The target is the TGS domain-containing protein.

Target sequence: MRQSIFHFLDIIRTYSKVPGKKPEFNNPFALKKGTTVSEMARAVHKDFVEKFKYARVWRKDSLYQGQSVNRDFVLEDGDVVELHI
Starting binder, a 75-residue minibinder: GSEEELSEEDKLANKQFNKLMSGKYKERFFALNKALLIIIKEGGDSEEAEAMEEAIYKEIDELWEEVEKEVENES

Predicted complex (target, then binder):
């Protein structure tokens, strides 16, 4: 069986978190490597790209867990992203 | 509506999540997260893969409960 030519190596997986709630660990988003916070916001809900004010990101090896980021921030595999609407 | 409109419940939940993302809890969370991502990627829809996913979700929930207790004891 030939493997699919889709690029699993180029896919990252991220999780969304609603402020005040635990993360949605059962709903990871499959995104292309290089995807930004704003592009993830569109995947969460069509209205969020325009409505969100800032995001917070948690990353395994980050020096600053929960750092506030703008819409151009590039995501990495395993990031937990909290969108503030 | 901005950061100043967060309820006390939301502020508590944020404190709990920040605790989860610190120290020993963070290490456990990302280990479970990695295991879950591997199962989703490799396991397909077999009954065994589904059971492993559910077990990991349960462990993450238990980890969250431990964090809730620790934060409560700090207040």
């Amino acid at each position: 069986m030939r493997q699919s030519i889709f690029h699993f190596l180029d896919i990252i997986r991220t999780y969304s978190k609603v402020p005040g709630k635990k993360p949605e660990f059962n709903n990871p988003f499959a995104l292309k490597k290089g995807t930004t916070v704003s592009e993830m916001a569109r995947a969460v809900h069509k209205d969020f790209v325009e409505k969100f004010k800032y995001a917070r990101v948690w990353r395994k090896d980050s020096l600053y867990q929960g750092q506030s980021v703008n819409r151009d921030f590039v995501l990495e595999d395993g990031d937990v992203v909290e969108l503030h609407i | 509506g901005s950061e100043e409109e967060l309820s006390e419940e939301d502020k508590l939940a944020n404190k709990q999540f920040n605790k989860l993302m610190s120290g020993k809890y963070k290490e456990r969370f990302f280990a479970l997260n990695k295991a879950l991502l591997i199962i989703i990627k490799e396991g397909g829809d077999s009954e065994e893969a589904e059971a492993m996913e559910e077990a990991i979700y349960k462990e993450i929930d238990e980890l969250w409960e431990e964090v809730e207790k620790e934060v409560e004891n700090e207040s």

Each effect reported here rests on an interface score computed by a structure prediction model, and the structures are predictions too; nothing has been measured.

What happens when the starting binder, our first baseline, takes the edits Tyr57Phe + Asp61Pro? Both residues sit in the binder's third helix. The model can't place this binder on the target with any confidence, so no contacts can be assigned to either old residue.

Result: The pair is predicted to weaken binding, and the baseline stays as it is. The new pose is no more trustworthy, so contacts can't explain the drop. Proline tends to disrupt a helix, which may contribute.

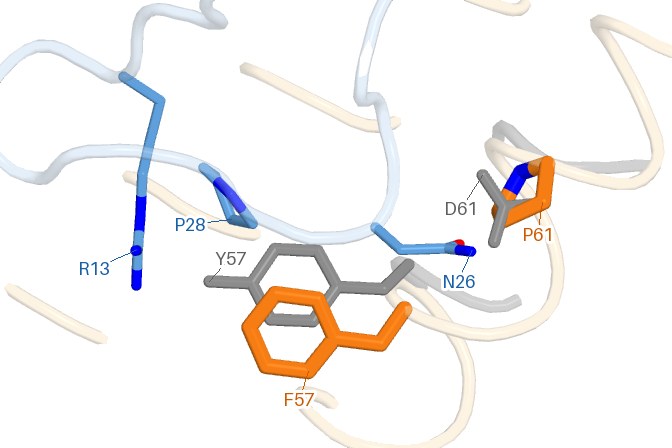
Close-up of Tyr57Phe + Asp61Pro, with the old side chains gray, the new ones orange and the target's Arg13, Asn26 and Pro28 blue. In every panel, a dashed line is a polar contact in that particular model; the discussion ignores those that don't recur across predictions.

What if charge replaces two greasy side chains, through Phe17Arg in the binder's first helix + Leu37Asp in its second? The baseline is still the starting binder, so what Phe17 and Leu37 touch remains unknown.

Result: Binding is predicted to weaken, and neither edit is kept. The pose stays unreliable. A plausible reason is that both edits give up hydrophobic surface for charge, though the design can't say which one matters more.

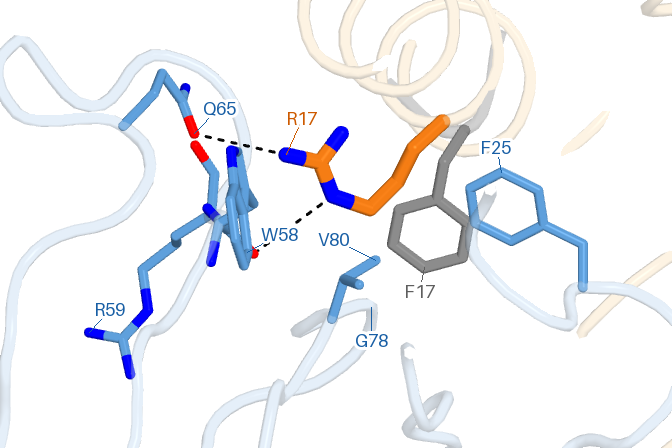
Close-up of Phe17Arg near the target's Phe25, Trp58, Arg59, Gln65, Gly78 and Val80.

How does the same baseline respond to gentler changes, Phe29Ile + Leu36Ile, both in the second helix? Each swaps one hydrophobic side chain for another, and again no reliable contacts are known for the old residues.

Result: This design, too, is predicted to weaken binding, so the starting binder remains the baseline. Phe29Ile removes an aromatic ring, while Leu36Ile changes only the shape of the side chain. Without a dependable pose, the cause stays open.

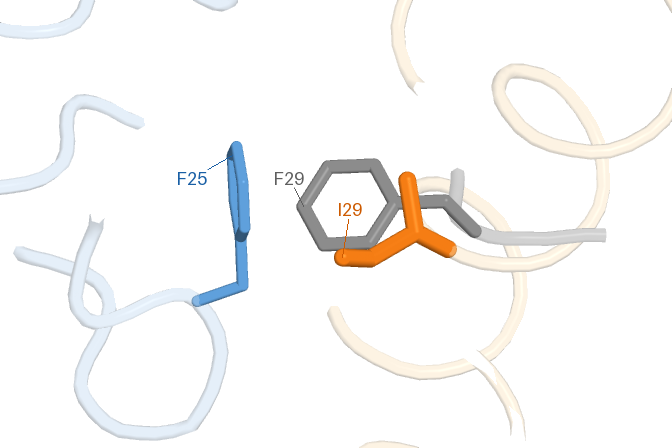
Close-up of Phe29Ile beside the target's Phe25.

What do Phe17Leu + Ile40Ser do? The first edit trims an aromatic side chain in helix one to a smaller hydrophobic one; the second puts a small polar residue in place of a greasy one in helix two. The old contacts are still unknown.

Result: The pair is predicted to strengthen binding by a large margin, and both edits go into the new baseline. The binder now has a usable pose. Its Leu17 lies against the target's Lys17, Pro23, Trp58 and Val80, while Ser40 only grazes the target's Arg13. Leu17 may suit this largely hydrophobic patch by size, but the two edits come together and the credit can't be divided.

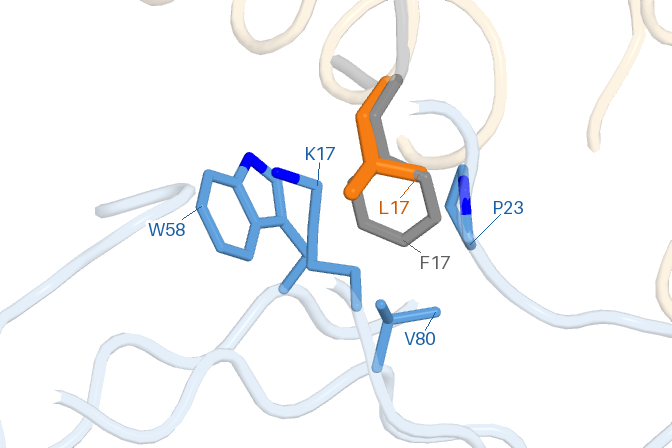
Close-up of Phe17Leu with the target's Lys17, Pro23, Trp58 and Val80.

Can two buried-looking hydrophobic residues of this baseline become polar, as in Met21Glu + Leu37Gln? Met21, in helix one, packs against the target's Trp58, Arg59 and Val80, and its backbone hydrogen-bonds with the backbone of the target's Asp61. Leu37, in helix two, packs against the target's Arg13.

Result: Binding is predicted to weaken greatly, and the baseline is unchanged. The confident pose disappears, so no new contacts can be read. Glutamate is a likely poor match for the greasy surface of Trp58 and Val80, but Leu37Gln may share the blame.

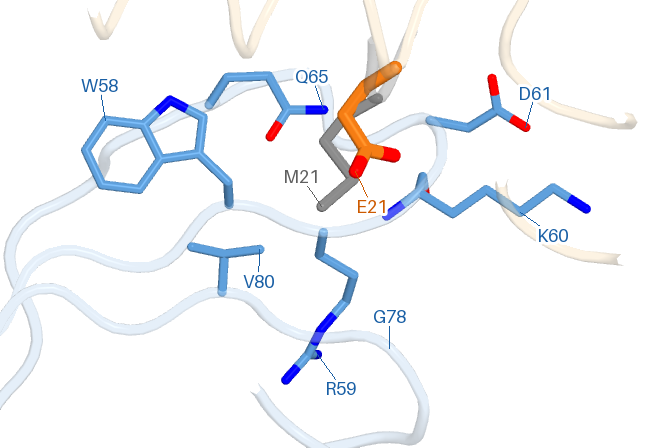
Close-up of Met21Glu with the target's Trp58, Arg59, Lys60, Asp61, Gln65, Gly78 and Val80.

What is the effect of Asp10Glu + Phe30Glu? Asp10, in helix one, uses its side chain to hydrogen-bond to the backbone of the target's Gly20. Phe30, in helix two, packs against the target's Lys60 and Gly78.

Result: The design is predicted to strengthen binding, and it becomes the baseline with both edits. Glu30 still packs on the target's Lys60 and now forms a salt bridge with it, an attraction of opposite charges that probably helps. Glu10 rests against the target's Pro19 and Gly20. Nearby, the binder's Glu9 gains a salt bridge with the target's Lys21, so the improvement can't be pinned on one edit.

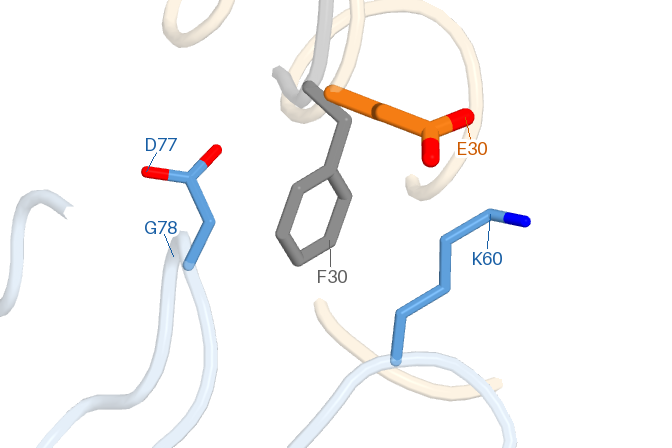
Close-up of Phe30Glu with the target's Lys60, Asp77 and Gly78.

How does the new baseline take Met21Glu + Lys26Ala? Met21 packs against the target's Trp58, Arg59, Lys60 and Val80 and keeps its backbone hydrogen bond with Asp61. Lys26, at the start of helix two, packs on the target's Lys60 and Asp61 and forms a salt bridge with Asp61.

Result: A large loss is expected: the design is predicted to weaken binding severely, and the baseline holds. The binder can no longer be placed with confidence. Alanine has no charge to pair with Asp61, and glutamate again replaces a hydrophobic side chain; either change could be responsible.

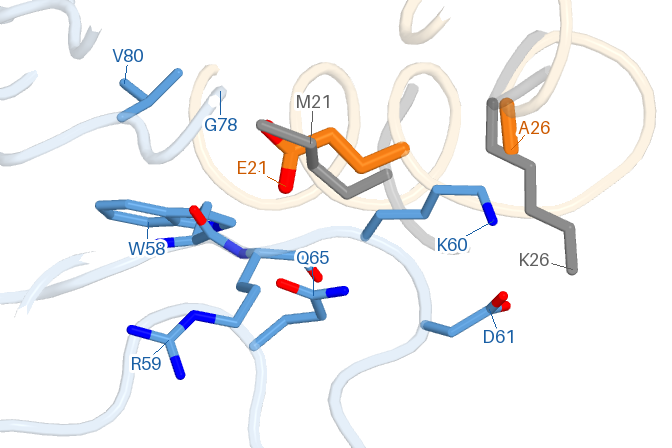
Close-up of Met21Glu + Lys26Ala with the target's Trp58, Arg59, Lys60, Asp61, Gln65, Gly78 and Val80.

Do larger aromatic side chains help at the edges, with Lys41Phe + Tyr57Trp? Lys41, late in helix two, packs on the target's Phe8. Tyr57, in helix three, packs on the target's Asn26 and Pro28.

Result: They are predicted to weaken binding, and the baseline is kept. Phe41 still packs on the target's Phe8, while Trp57 touches Asn26 but no longer Pro28. That small loss may matter, but the contacts alone don't account for the result.

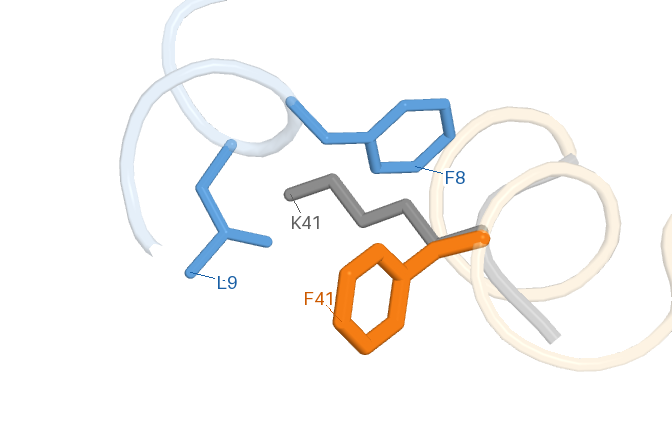
Close-up of Lys41Phe with the target's Phe8 and Leu9.

What follows from Asn18Val + Trp64Ile? Asn18, in helix one, hydrogen-bonds to the target's Trp58 and packs on Gln65. Trp64, in helix three, packs on the target's Lys22, Pro23 and Phe25.

Result: Binding is predicted to weaken greatly, so both original residues stay. The confident pose is gone. Valine's side chain can't hydrogen-bond, and isoleucine offers less surface than tryptophan and no aromatic ring, so either edit could plausibly cost binding.

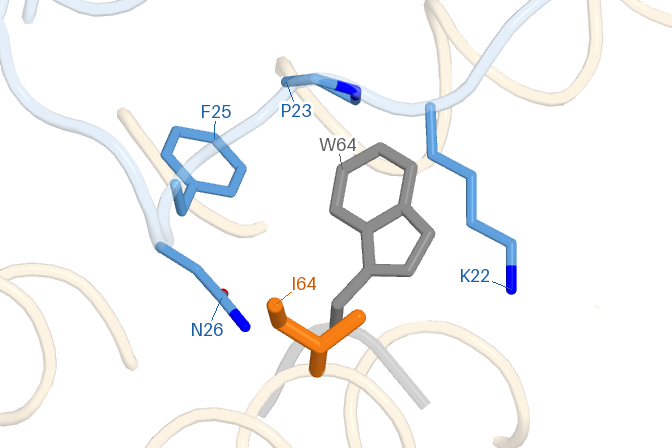
Close-up of Trp64Ile with the target's Lys22, Pro23, Phe25 and Asn26.

Does side-chain length matter when the chemistry is kept, as in Glu4Asp + Asn33Gln? Glu4, in the loop before helix one, hydrogen-bonds to the target's Tyr54. Asn33, in helix two, both packs on and hydrogen-bonds to the target's Tyr15.

Result: This design is predicted to weaken binding, and the baseline doesn't change. Gln33 keeps both contacts with Tyr15, but Asp4 has no steady contact with the target, perhaps because it is shorter. Elsewhere, the binder's Glu27 loses its salt bridge with the target's Lys60, and Phe29 stops packing on Tyr15.

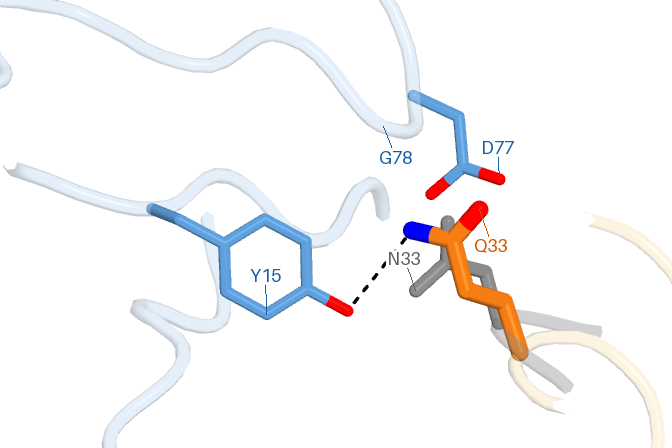
Close-up of Asn33Gln with the target's Tyr15, Asp77 and Gly78.

What do Glu10Phe + Lys26Arg bring to the baseline? Glu10 packs on the target's Pro19 and Gly20. Lys26 packs on the target's Lys60 and Asp61 and holds its salt bridge with Asp61.

Result: The prediction is for much weaker binding, and neither edit is carried forward. No confident pose remains to inspect. Arginine keeps the positive charge, so charge alone doesn't explain a problem at position 26; the swap of a charged residue for a large aromatic one at position 10 is the more drastic change, but the two aren't tested apart.

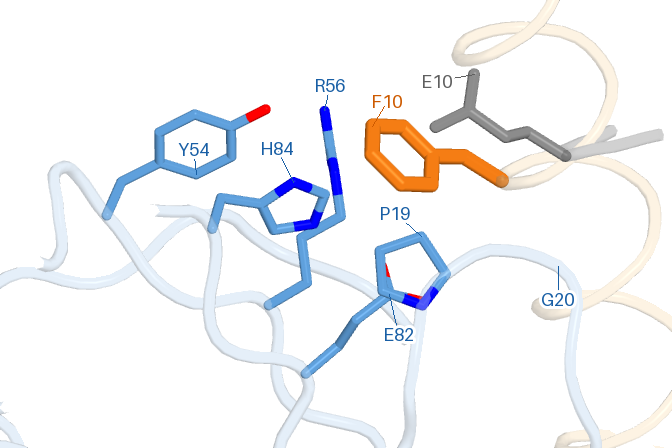
Close-up of Glu10Phe with the target's Pro19, Gly20, Tyr54, Arg56, Glu82 and His84.

Is there room for more bulk, with Leu37Trp + Ile60Phe? Leu37 packs on the target's Ile11, and Ile60, in helix three, packs on the target's Phe25.

Result: The bulkier pair is predicted to weaken binding, and the baseline stands. Trp37 gains contacts, packing on the target's Phe8 and Arg13 and hydrogen-bonding through its side chain to the backbone of Ile11. Phe60 still packs on Phe25. However, the binder's Trp64 loses its contact with Phe25, Asn18 loses Gln65 and Glu27 loses its salt bridge with Lys60. The added bulk may disturb these neighbors.

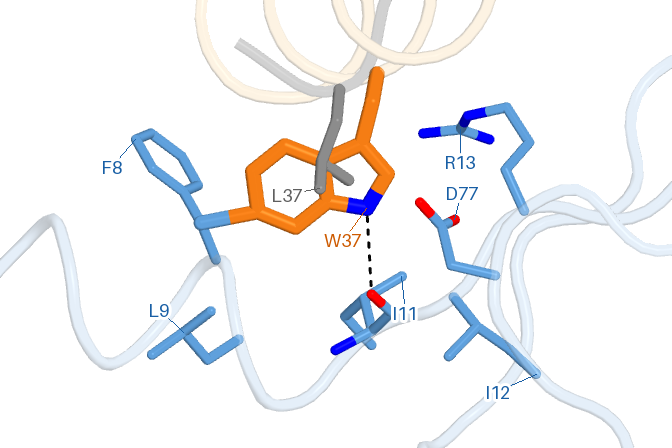
Close-up of Leu37Trp with the target's Phe8, Leu9, Ile11, Ile12, Arg13 and Asp77.

How does the baseline respond to Leu17Met + Tyr57Asp? Leu17 packs on the target's Lys17, Pro23, Trp58 and Val80, and Tyr57 on the target's Asn26 and Pro28.

Result: The pair is predicted to strengthen binding, and both edits enter the baseline. Met17 keeps all four of Leu17's contacts, while Asp57 touches nothing steadily. The binder's Leu36 gains packing on the target's Arg13, but Asn18, Leu20 and Ser40 each lose a contact. The contact changes don't clearly explain the gain, nor show which edit provides it.

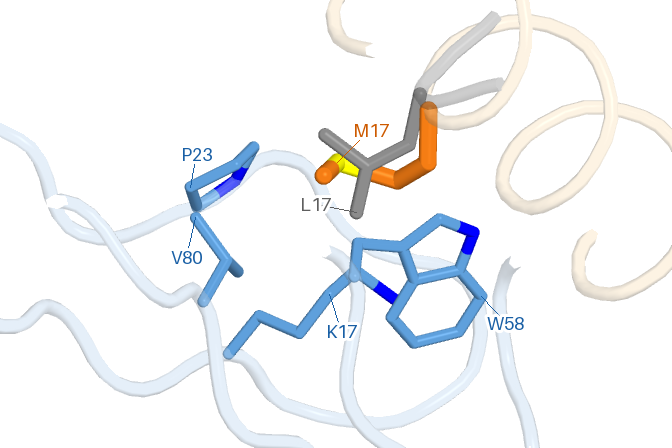
Close-up of Leu17Met with the target's Lys17, Pro23, Trp58 and Val80.

What if two polar contact residues become larger, as Ser22Leu + Asn33Tyr? Ser22, at the end of helix one, hydrogen-bonds to the target's Gln65. Asn33 hydrogen-bonds to and packs on the target's Tyr15.

Result: Much weaker binding is predicted, and the baseline is retained. The pose is no longer dependable. Leucine's side chain can't hydrogen-bond to Gln65, and tyrosine is much bulkier than asparagine; either is a possible cause.

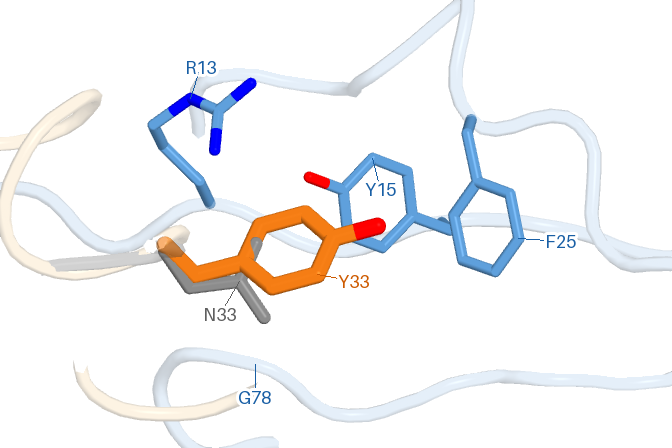
Close-up of Asn33Tyr with the target's Arg13, Tyr15, Phe25 and Gly78.

What do Lys41Tyr + Asp57Gly change? In this baseline Lys41 packs on the target's Ile11, and Asp57 has no steady contact.

Result: The design is predicted to weaken binding, so Lys41 and Asp57 stay. Tyr41 shifts to the target's Phe8, and Gly57 just brushes Asn26. Several contacts appear elsewhere, including a hydrogen bond from the binder's Ser40 to the target's Arg13, while Leu36 loses its packing on Arg13. On balance, the contacts don't explain the decline.

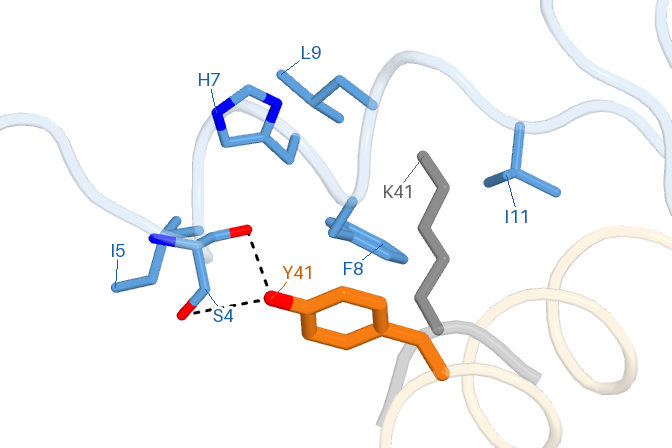
Close-up of Lys41Tyr with the target's Ser4, Ile5, His7, Phe8, Leu9 and Ile11.

What happens when charges are reversed, with Glu30Lys + Lys41Glu? Glu30 packs on and forms a salt bridge with the target's Lys60; Lys41 packs on the target's Ile11.

Result: The reversal is predicted to weaken binding greatly, and the baseline is kept. Lys30 still packs on the target's Lys60, but the salt bridge is gone and two positive charges now meet, a likely penalty. Glu41 only skims the target's His7 and Phe8, and the binder's Leu37 loses its contact with Ile12.

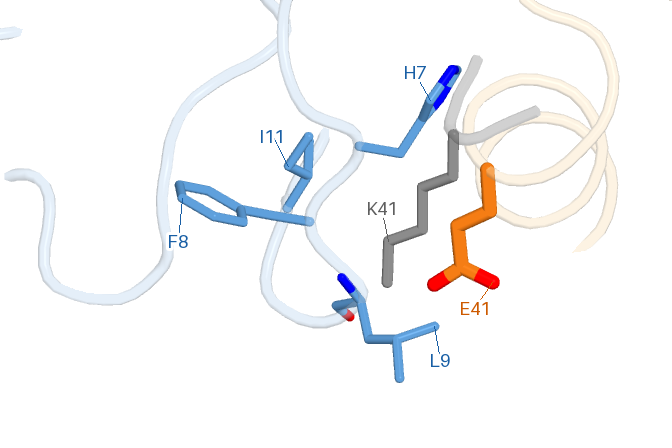
Close-up of Lys41Glu with the target's His7, Phe8, Leu9 and Ile11.

The best design overall is therefore the baseline carrying Asp10Glu + Phe17Met + Phe30Glu + Ile40Ser + Tyr57Asp. It is predicted to bind far more strongly than the starting binder, with a confidently modelled interface.

Final sequence: GSEEELSEEEKLANKQMNKLMSGKYKERFEALNKALLIISKEGGDSEEAEAMEEAIDKEIDELWEEVEKEVENES

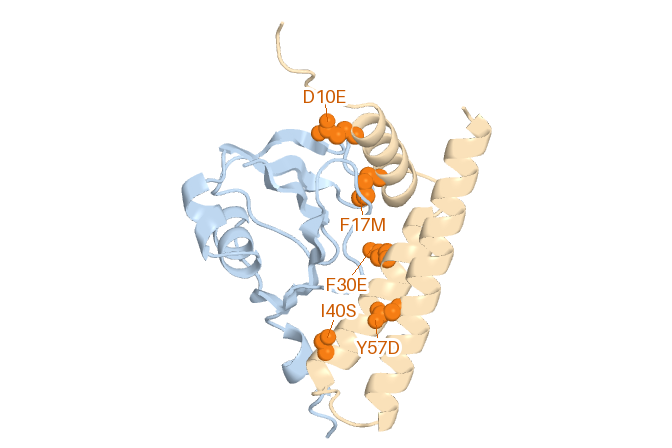
The whole final complex, with the target pale blue, the binder pale orange and the side chains that differ from the start shown as orange spheres.

What does this target want from a binder? The predictions favor a hydrophobic core from helix one, where Met17 and Met21 meet the target's Trp58 and Val80. At position 17, leucine and methionine appear in improved designs and arginine in a weaker one; at position 21, glutamate appears in two much weaker designs with different partners.

Around that core, they favor charges that complement the target: Glu30 facing Lys60, Lys26 facing Asp61 and Glu9 facing Lys21. Lysine at position 30 is best avoided. Position 26 seems sensitive, since both alanine and arginine occur in much weaker designs, though never alone.

Small polar side chains look suited to Asn18, Ser22 and Asn33, which hydrogen-bond to the target's Trp58, Gln65 and Tyr15. At position 37, a medium-sized leucine against Ile11, Ile12 and Arg13 seems preferable to aspartate, glutamine or tryptophan. Trp64 offers a broad aromatic face to Lys22, Pro23 and Phe25. Lys41 is also worth keeping, as phenylalanine, tyrosine and glutamate there all come with weaker predictions.

Because every design changes two residues at once, these are leanings rather than proofs. The safest reading is to keep the greasy center greasy, match charges around it, and be wary of adding bulk where a residue already fits.